# Reading a nanobody interface with a DUF4258 protein, swap by swap

The target is a DUF4258 domain-containing protein from Thermoproteota.

Target sequence: MVVLSPLYSLHVSKHARERMEERRVSLDEVIEALEDPVQIVYDEENDVYLALGSNEIAVVYAARGRVVEIVTVLRRQEYEALVGRLQGRRYKVVY

Starting nanobody, numbered sequentially rather than by an antibody scheme: EVQLVESGGGLVQPGGSLTLSCAASGSISSFLFTAWYRQAPGKKRELVAGITSRGSTYYADSVKGRFTISRDNAKNSVYLQMNSLRAEDTAVYYCAVIPTIADLPPHWGQGTLVTVSS

In silico complex, binder last:
């Protein structure tokens, strides 16, 4: 399903929706995280971004032009464990 | 493409105040993240203050309580009110913008110099 906005298109694959259901994360919470991030890091190895929202949901996404593909979602604790271990070597802080 | 023009820098005495302005060009009425960074001589550029599209703000610990970021969407501008300035605030200040989560890394302005000196 493609969710359109004035600035970019959001694509949530079936696989990503399954991960959201497992973690009880709604599409509204994903959009909220992407529109109010407290940190964004870039994963150089997989060419994806991780945006940690003020709502403590982290969204892993790929940007392909004006299309944003949601890869998965993480809770804050999962995000911090992943990024904290390898920050500077694999994950580069965008802001 | 986004073009950013900073203004408002200058020479000010310790304890003084300045307001920096950043005017962004473009047809977009909002940006995901707008921020002020600064770079002092011999130091790396650091994030000073930021504001998201939803209005959430961030401040570096060194400026909390002294600096205030704000945004005027009608004028497509962002401001940094700097109060109680100290010598360590001397730096070139850069406006930075992230238009969408697909537009990274940030777009940068040319910078405006702030000098805090007696």
């Amino acid at each position: 399903m493609v969710v359109l906005s004035p600035l970019y298109s959001l694509h949530v694959s079936k696989h990503a929706r399954e991960r959201m259901e497992e973690r009880r994360v709604s599409l509204d919470e994903v959009i909220e995280a992407l529109e109010d991030p407290v940190q964004i890091v870039y994963d150089e190895e997989n060419d994806v971004y991780l945006a940690l929202g003020s709502n403590e949901i982290a969204v892993v996404y790929a940007a392909r032009g004006r299309v944003v593909e949601i890869v998965t979602v993480l809770r804050r604790q999962e995000y911090e464990a992943l990024v904290g271990r390898l920050q500077g070597r694999r994950y580069k802080v965008v802001y | 493409e986004v073009q950013l023009v900073e203004s408002g820098g200058g020479l000010v005495q310790p304890g003084g105040s300045l307001t920096l302005s950043c005017a962004a060009s473009g047809s977009i009425s909002s940006f995901l993240f707008t921020a002020w960074y600064r770079q002092a001589p011999g130091k790396k550029r650091e994030l000073v203050a930021g504001i998201t599209s939803r209005g959430s703000t961030y401040y570096a610990d060194s400026v909390k309580g002294r600096f205030t970021i704000s945004r005027d969407n009608a004028k497509n501008s962002v401001y940094l009110q700097m109060n109680s300035l100290r010598a360590e605030d001397t730096a070139v200040y850069y406006c930075a913008v992230i238009p969408t989560i697909a537009d990274l890394p940030p777009h940068w302005g040319q910078g405006t110099l702030v000098t805090v000196s007696s």

Every structure and binding effect here is a computational prediction, and none has been measured.

## The CDR1 and CDR2 loops

The first variant, L32V/R54H, shortens the binder's Leu32 in CDR1 and replaces its Arg54 in CDR2 with histidine. The starting design cannot be placed reliably on the target, so what these residues touch is unknown. Introducing the pair is predicted to lower binding. The variant's placement is just as uncertain, and the start remains the running best.

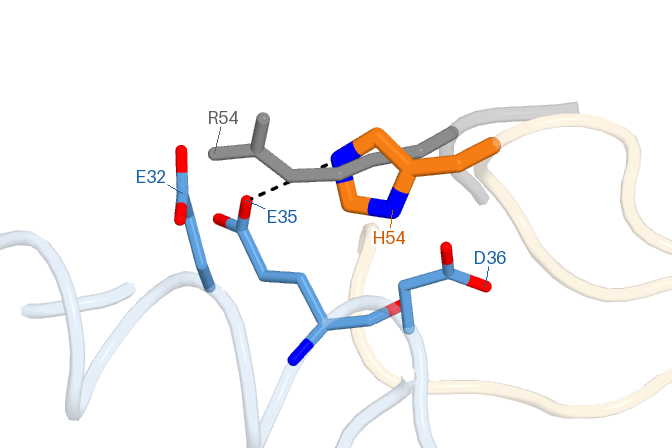
R54H near target Glu32, Glu35 and Asp36, with the old side chain in gray, the new one in orange and target residues in blue. These views use one predicted model apiece and draw its polar contacts as dashes; the text counts only contacts that most of the models share.

F33Y adds a hydroxyl to the binder's Phe33 in CDR1, whose partners are likewise unknown. Its computed affinity is lower than that of the running best. With no dependable model of the complex, contacts cannot tell us why.

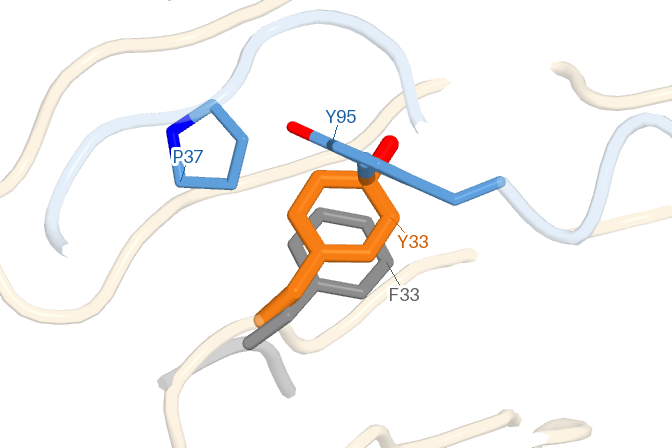
F33Y shown with target Pro37 and Tyr95.

T52Y puts a large aromatic ring in place of the binder's small Thr52 in CDR2, which has no assignable contacts yet. The prediction is a regression from the running best. The added bulk may be hard to accommodate, but the binding geometry stays unresolved.

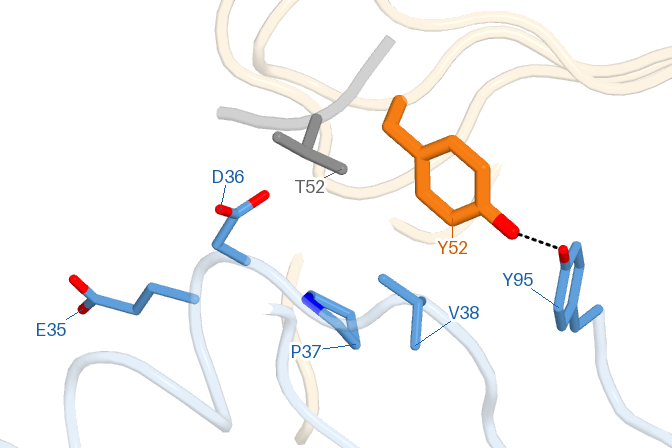
T52Y beside target Glu35, Asp36, Pro37, Val38 and Tyr95.

R54H/S56Y changes two CDR2 residues whose partners are still undefined, removing arginine's charge and enlarging a serine. For binding to the target, the pair is modelled as harmful. No trustworthy placement emerges. Both variants carrying R54H have now fallen behind, though neither isolates it.

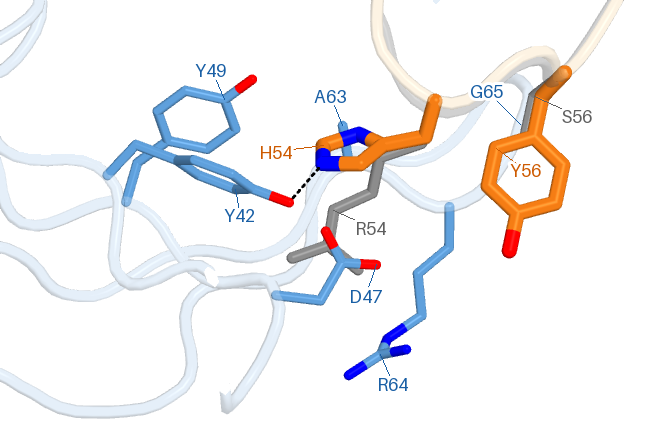
R54H/S56Y, with the old binder laid onto the new pose, near target Tyr42, Asp47, Tyr49 and Arg64.

F33M/R54N trades the binder's Phe33 for flexible methionine and its Arg54 for neutral asparagine, again with no known contacts to go on. These swaps are expected to weaken binding. The complex remains too uncertain to blame either one, and the start is still the running best.

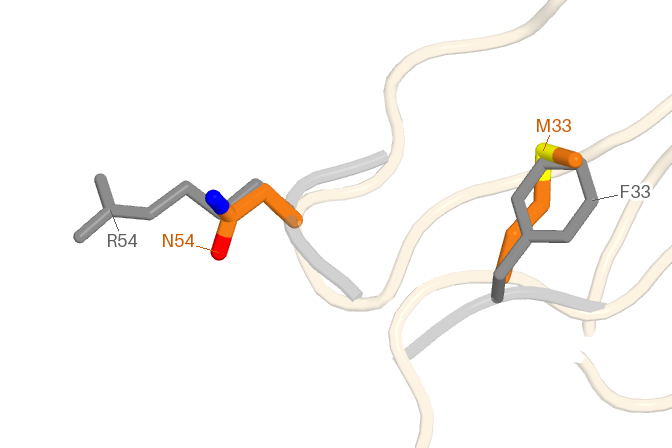
F33M/R54N, with the old binder laid onto the new pose and no target residue close enough to draw.

## CDR3, CDR1 and the target's tyrosines

L104P replaces the binder's Leu104 in CDR3, another residue without established partners, with proline. This is a predicted improvement, and it becomes the running best. The binder can now be placed, with its Pro104 resting against target Tyr49. Proline restricts the backbone and offers a compact ring that sits well on an aromatic face, so it may both shape the loop and supply a contact.

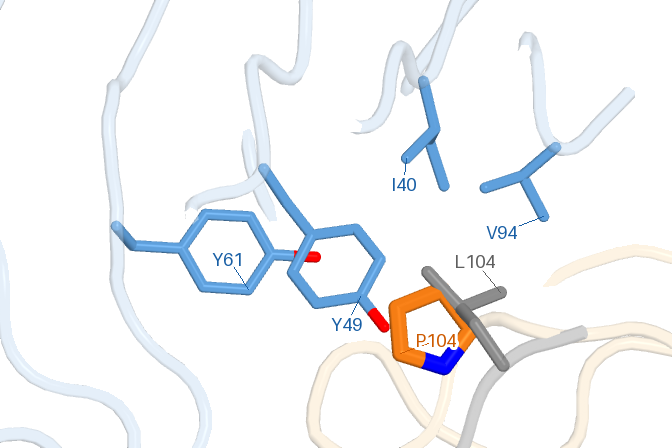
L104P among target Ile40, Tyr49, Tyr61 and Val94.

F33V shrinks the binder's Phe33, which in the new running best lies against target Tyr95. Predicted affinity is far higher, and the swap is carried forward. Val33 keeps the contact with that tyrosine. Elsewhere, binder Arg54 exchanges its salt bridge to target Glu35 for simple packing, and binder Pro106 leaves target Val94. These changes do not explain so large a gain. One possibility is that a compact, branched side chain fits here more easily than a long one, which agrees with the earlier tyrosine and methionine variants.

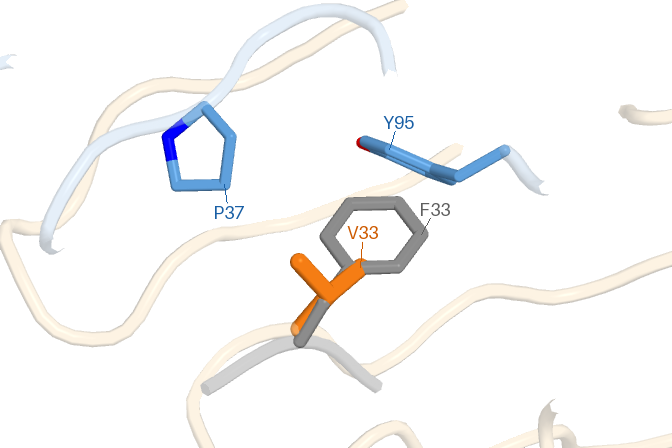
F33V next to target Pro37 and Tyr95.

T52S/A102L alters two loops. Binder Thr52 hydrogen-bonds to target Asp36 and nestles against both Asp36 and Pro37, while binder Ala102 touches target Tyr8. The pair is predicted to harm binding. Ser52 keeps the hydrogen bond but loses the packing, and Leu102 reaches target Tyr8, Arg66, Val67 and Val68. Further contacts appear elsewhere, including the salt bridge from binder Arg54 to target Glu35. Losing threonine's methyl group may be costly, or the leucine may crowd its site. Either way, additional contacts do not guarantee a better design.

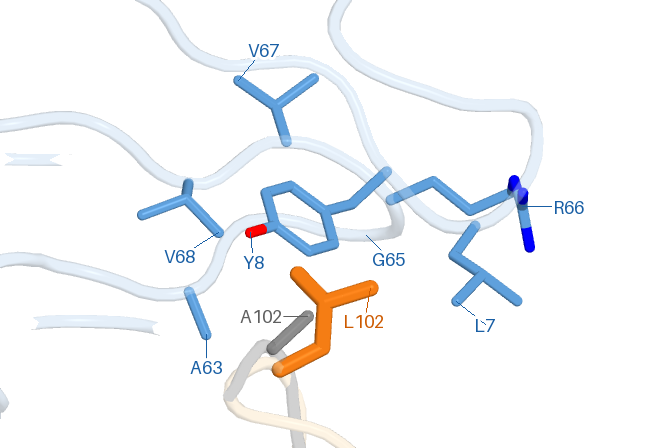
A102L with target Leu7, Tyr8, Arg66, Val67 and Val68.

I51T/I101P replaces two binder isoleucines. Ile51 only grazes target Tyr95, whereas Ile101 lies among target Tyr8, Leu34, Ile40 and Tyr61 and hydrogen-bonds to Tyr61 through its backbone. Introducing both swaps is predicted to raise binding, and both are kept. Thr51 stays peripheral. Pro101 retains the backbone bond and the packing with target Tyr8 and Leu34. Binder Thr100 now meets target Tyr8, binder Ala102 moves from that tyrosine to target Arg66, and binder Arg54 regains its salt bridge to target Glu35. A further proline plausibly holds CDR3 in a suitable shape, although its effect cannot be separated from that of I51T.

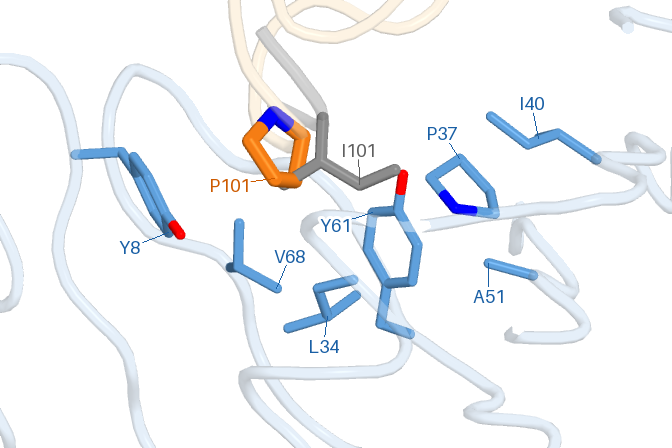
I101P surrounded by target Tyr8, Leu34, Ile40, Tyr61 and Val68.

## The target's acidic stretch and its surroundings

R54H now appears alone. Binder Arg54 lies along target Glu32, Glu35 and Asp36 and forms a salt bridge with Glu35. The variant's computed affinity is far lower than that of the running best, and the binder can no longer be positioned with confidence. Histidine is shorter than arginine and mostly uncharged at neutral pH, so it probably lacks both the reach and the charge for this acidic patch. The early variants that removed Arg54 are consistent with this reading.

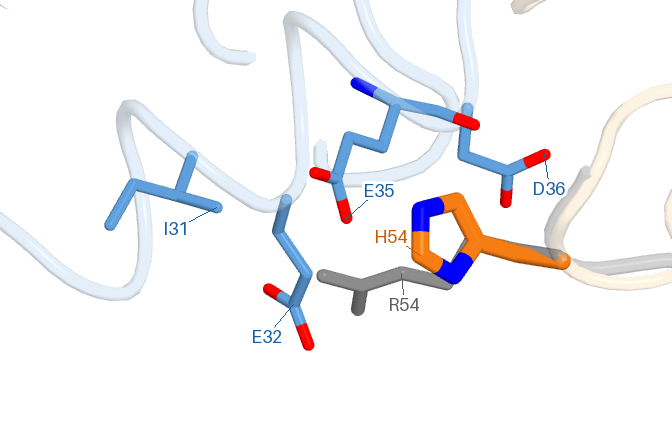
R54H, with the variant laid onto the earlier design's pose, beside target Ile31, Glu32, Glu35 and Asp36.

Y58N/P99L changes binder Tyr58, which just brushes target Tyr95, and binder Pro99, which makes no consistent contact. The pair is a modelled improvement and becomes the running best. Asn58 hydrogen-bonds to the backbone of target Val38, and Tyr37 in the binder's framework gains a hydrogen bond to the backbone of target Val94. Leu99 still has no steady partner. A short amide suits exposed backbone, making Asn58 the tempting explanation, but Leu99 could also help by changing the shape of CDR3.

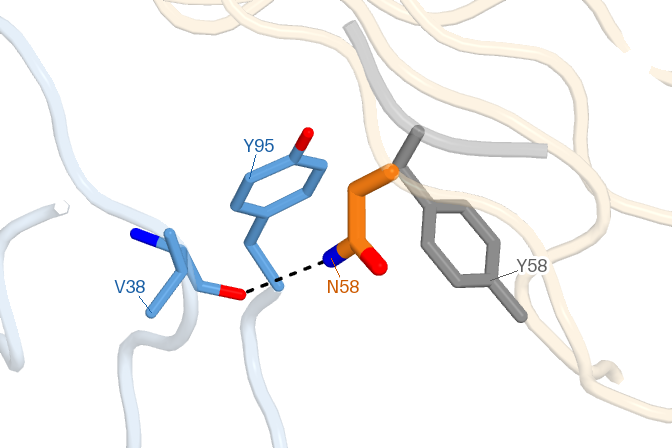
Y58N alongside target Val38 and Tyr95.

L32A/A102Y trims binder Leu32, which covers target Glu35 and Pro37, and enlarges binder Ala102, which sits against target Arg66. The combination is predicted to be very harmful to binding. Ala32 only skims target Leu34 and Glu35, and Tyr102 hardly reaches target Arg66. The binder shifts, picking up some contacts but losing those of its Asn58, Thr100 and Pro101 with target Val38, Leu7 and Leu34, respectively. Lost packing at position 32, excess bulk at 102, or both could drive the shift.

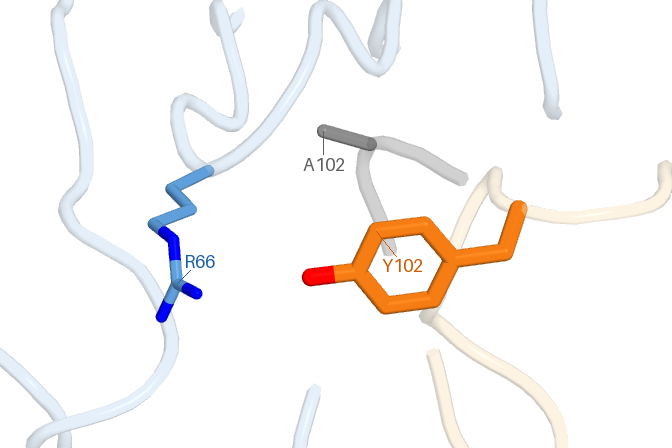
A102Y near target Arg66, with the old binder laid onto the new pose.

## CDR2 and the target's C-terminal end

G50F/P101F introduces two phenylalanines. Binder Gly50 has only a glancing contact with target Tyr95, while binder Pro101 meets target Tyr8 and Leu34 and bonds through its backbone to target Tyr61. The swaps are expected to lower binding. Phe50 contacts target Val38 and Tyr95, and Phe101 keeps proline's contacts while adding target Val68. However, binder Tyr37 and Asn58 lose their hydrogen bonds to the target backbone, and binder Leu47 parts from target Tyr95. A ring at position 50 may prop this region open, though losing the proline could also matter.

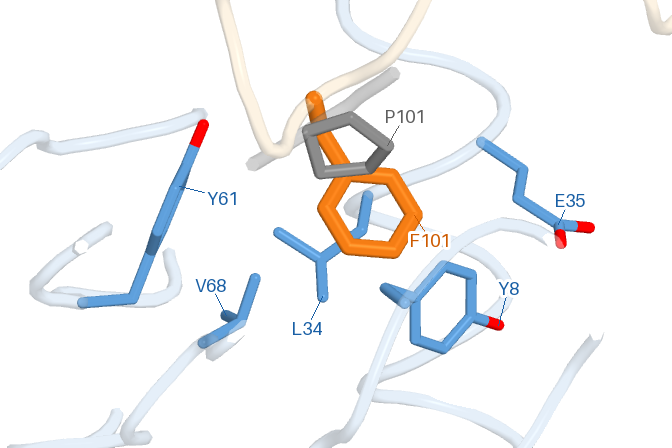
P101F among target Tyr8, Leu34, Glu35, Tyr61 and Val68.

T52I keeps the branching of binder Thr52 but removes its hydroxyl. The threonine hydrogen-bonds to target Asp36 and fits against Asp36 and Pro37. Predicted affinity is lower than for the running best. Ile52 touches target Pro37 and Tyr95, but the hydrogen bond is gone, and binder Arg54 also loses contact with target Asp36. That carboxylate probably prefers a small hydrogen-bond donor to a hydrocarbon neighbor.

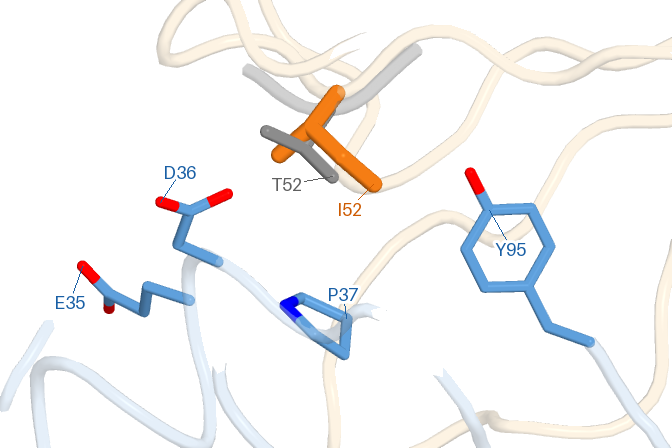
T52I with target Glu35, Asp36, Pro37 and Tyr95.

V33Y/G50A enlarges two binder residues near target Tyr95: Val33, which leans on it, and Gly50, which scarcely meets it. The computed result is a step back from the running best. Tyr33 contacts target Val94 instead, and Ala50 finds no stable partner. Binder Tyr37 gains packing with target Tyr95, but it and binder Asn58 again lose their bonds to the target backbone. Crowding from either swap is plausible, and tyrosine at position 33 also fared poorly in the starting design.

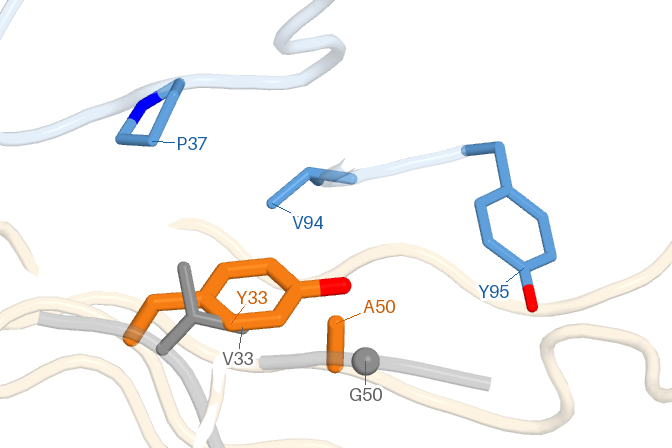
V33Y/G50A near target Pro37, Val94 and Tyr95.

G50Y changes only binder Gly50, with its faint contact to target Tyr95. For binding, the swap is predicted to be harmful. Binder Tyr50 and Ile98 now press against target Tyr95, while binder Leu47 loses it, and the hydrogen bonds from binder Tyr37 and Asn58 disappear. All three variants with a side chain at position 50 lose these same bonds. This single swap suggests that glycine leaves the room needed for the target's backbone to come close.

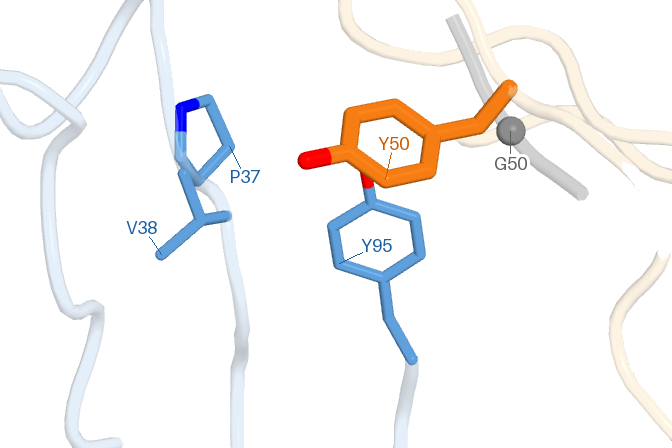
G50Y beside target Pro37, Val38 and Tyr95.

## Around target Pro37

T52H/N58L replaces binder Thr52, which bonds to target Asp36 and packs with it and Pro37, and binder Asn58, which bonds to the backbone of target Val38. Introducing the pair is predicted to reduce binding. His52 hydrogen-bonds to target Asp36, Tyr95 and the backbone of Pro37. Leu58 lies against target Val38 and Tyr95 but cannot make asparagine's hydrogen bond, and binder Arg54 slips off target Asp36. The lost bond or histidine's bulk may outweigh the new interactions, and this variant does not say which.

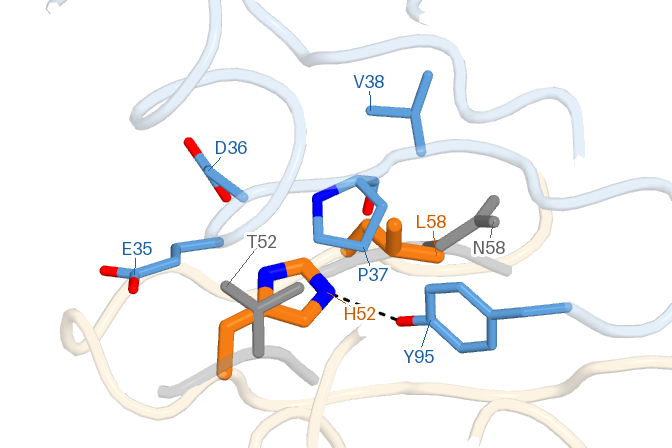
T52H/N58L with target Glu35, Asp36, Pro37, Val38 and Tyr95.

L32I moves the branch point of binder Leu32, which rests on target Glu35 and Pro37. Predicted affinity is similar to that of the running best, so leucine stays. Ile32 keeps the contact with target Glu35, while binder Val33 takes over the one with target Pro37. The neighboring hydrophobic residues seem able to share this surface.

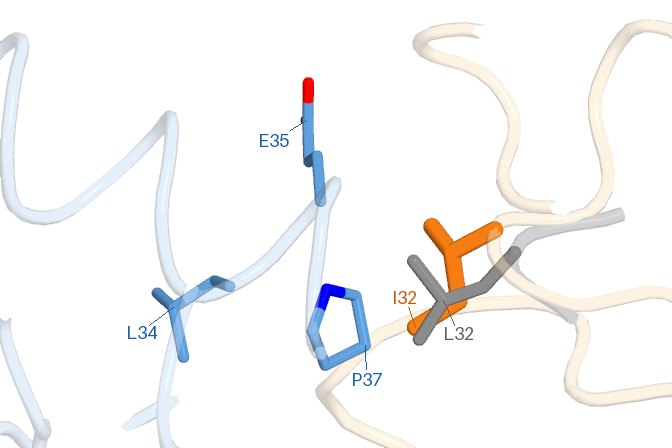
L32I next to target Leu34, Glu35 and Pro37.

## The whole interface

The best design carries F33V/I51T/Y58N/P99L/I101P/L104P. It is predicted to bind far better than the start, and its interface is modelled with confidence.

Final sequence: EVQLVESGGGLVQPGGSLTLSCAASGSISSFLVTAWYRQAPGKKRELVAGTTSRGSTNYADSVKGRFTISRDNAKNSVYLQMNSLRAEDTAVYYCAVILTPADPPPHWGQGTLVTVSS

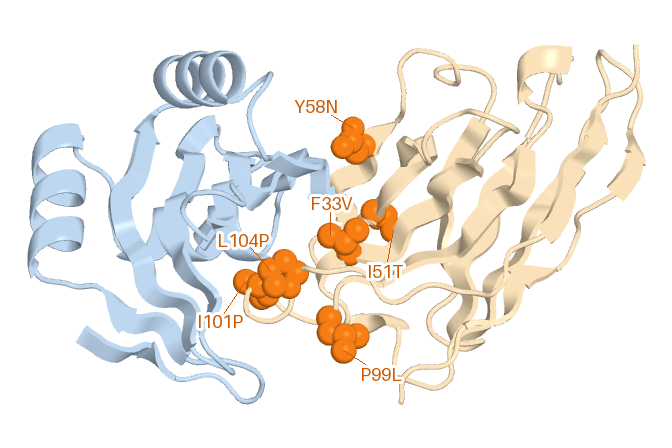
The whole final complex, with the target in pale blue, the binder in pale orange and the side chains that differ from the start as orange spheres.

At the target's acidic stretch, the predictions favor a long, positive side chain supported by small hydroxyl-bearing ones. In the final model, binder Arg54 forms salt bridges with target Glu32 and Glu35, and binder Thr52 and Ser56 hydrogen-bond to target Asp36. Histidine at position 54 is strongly disfavored, and every variant replacing Thr52 falls behind. Nearby, binder position 32 accepts either leucine or isoleucine.

Around target Val94 and Tyr95, the predictions favor a close approach with compact residues. Binder Val33 and Leu47 meet target Tyr95, binder Pro106 meets target Val94, and binder Tyr37 and Asn58 bond to the target backbone at Val94 and Val38. Glycine at binder position 50 appears to leave room for this arrangement, and aromatic rings at 33 or 50 are best avoided.

In CDR3, the predictions favor small or conformationally restricted residues: Thr100 against target Leu7 and Tyr8, Pro101 against target Tyr8 and Leu34 with its backbone bonded to target Tyr61, Ala102 against target Arg66, and Pro104 against target Tyr49. Phenylalanine at 101 and larger residues at 102 appear only in paired swaps, so the case against them is less certain. Across the interface, added bulk tends to lower predicted binding when its new contacts come at the expense of existing hydrogen bonds or a close fit.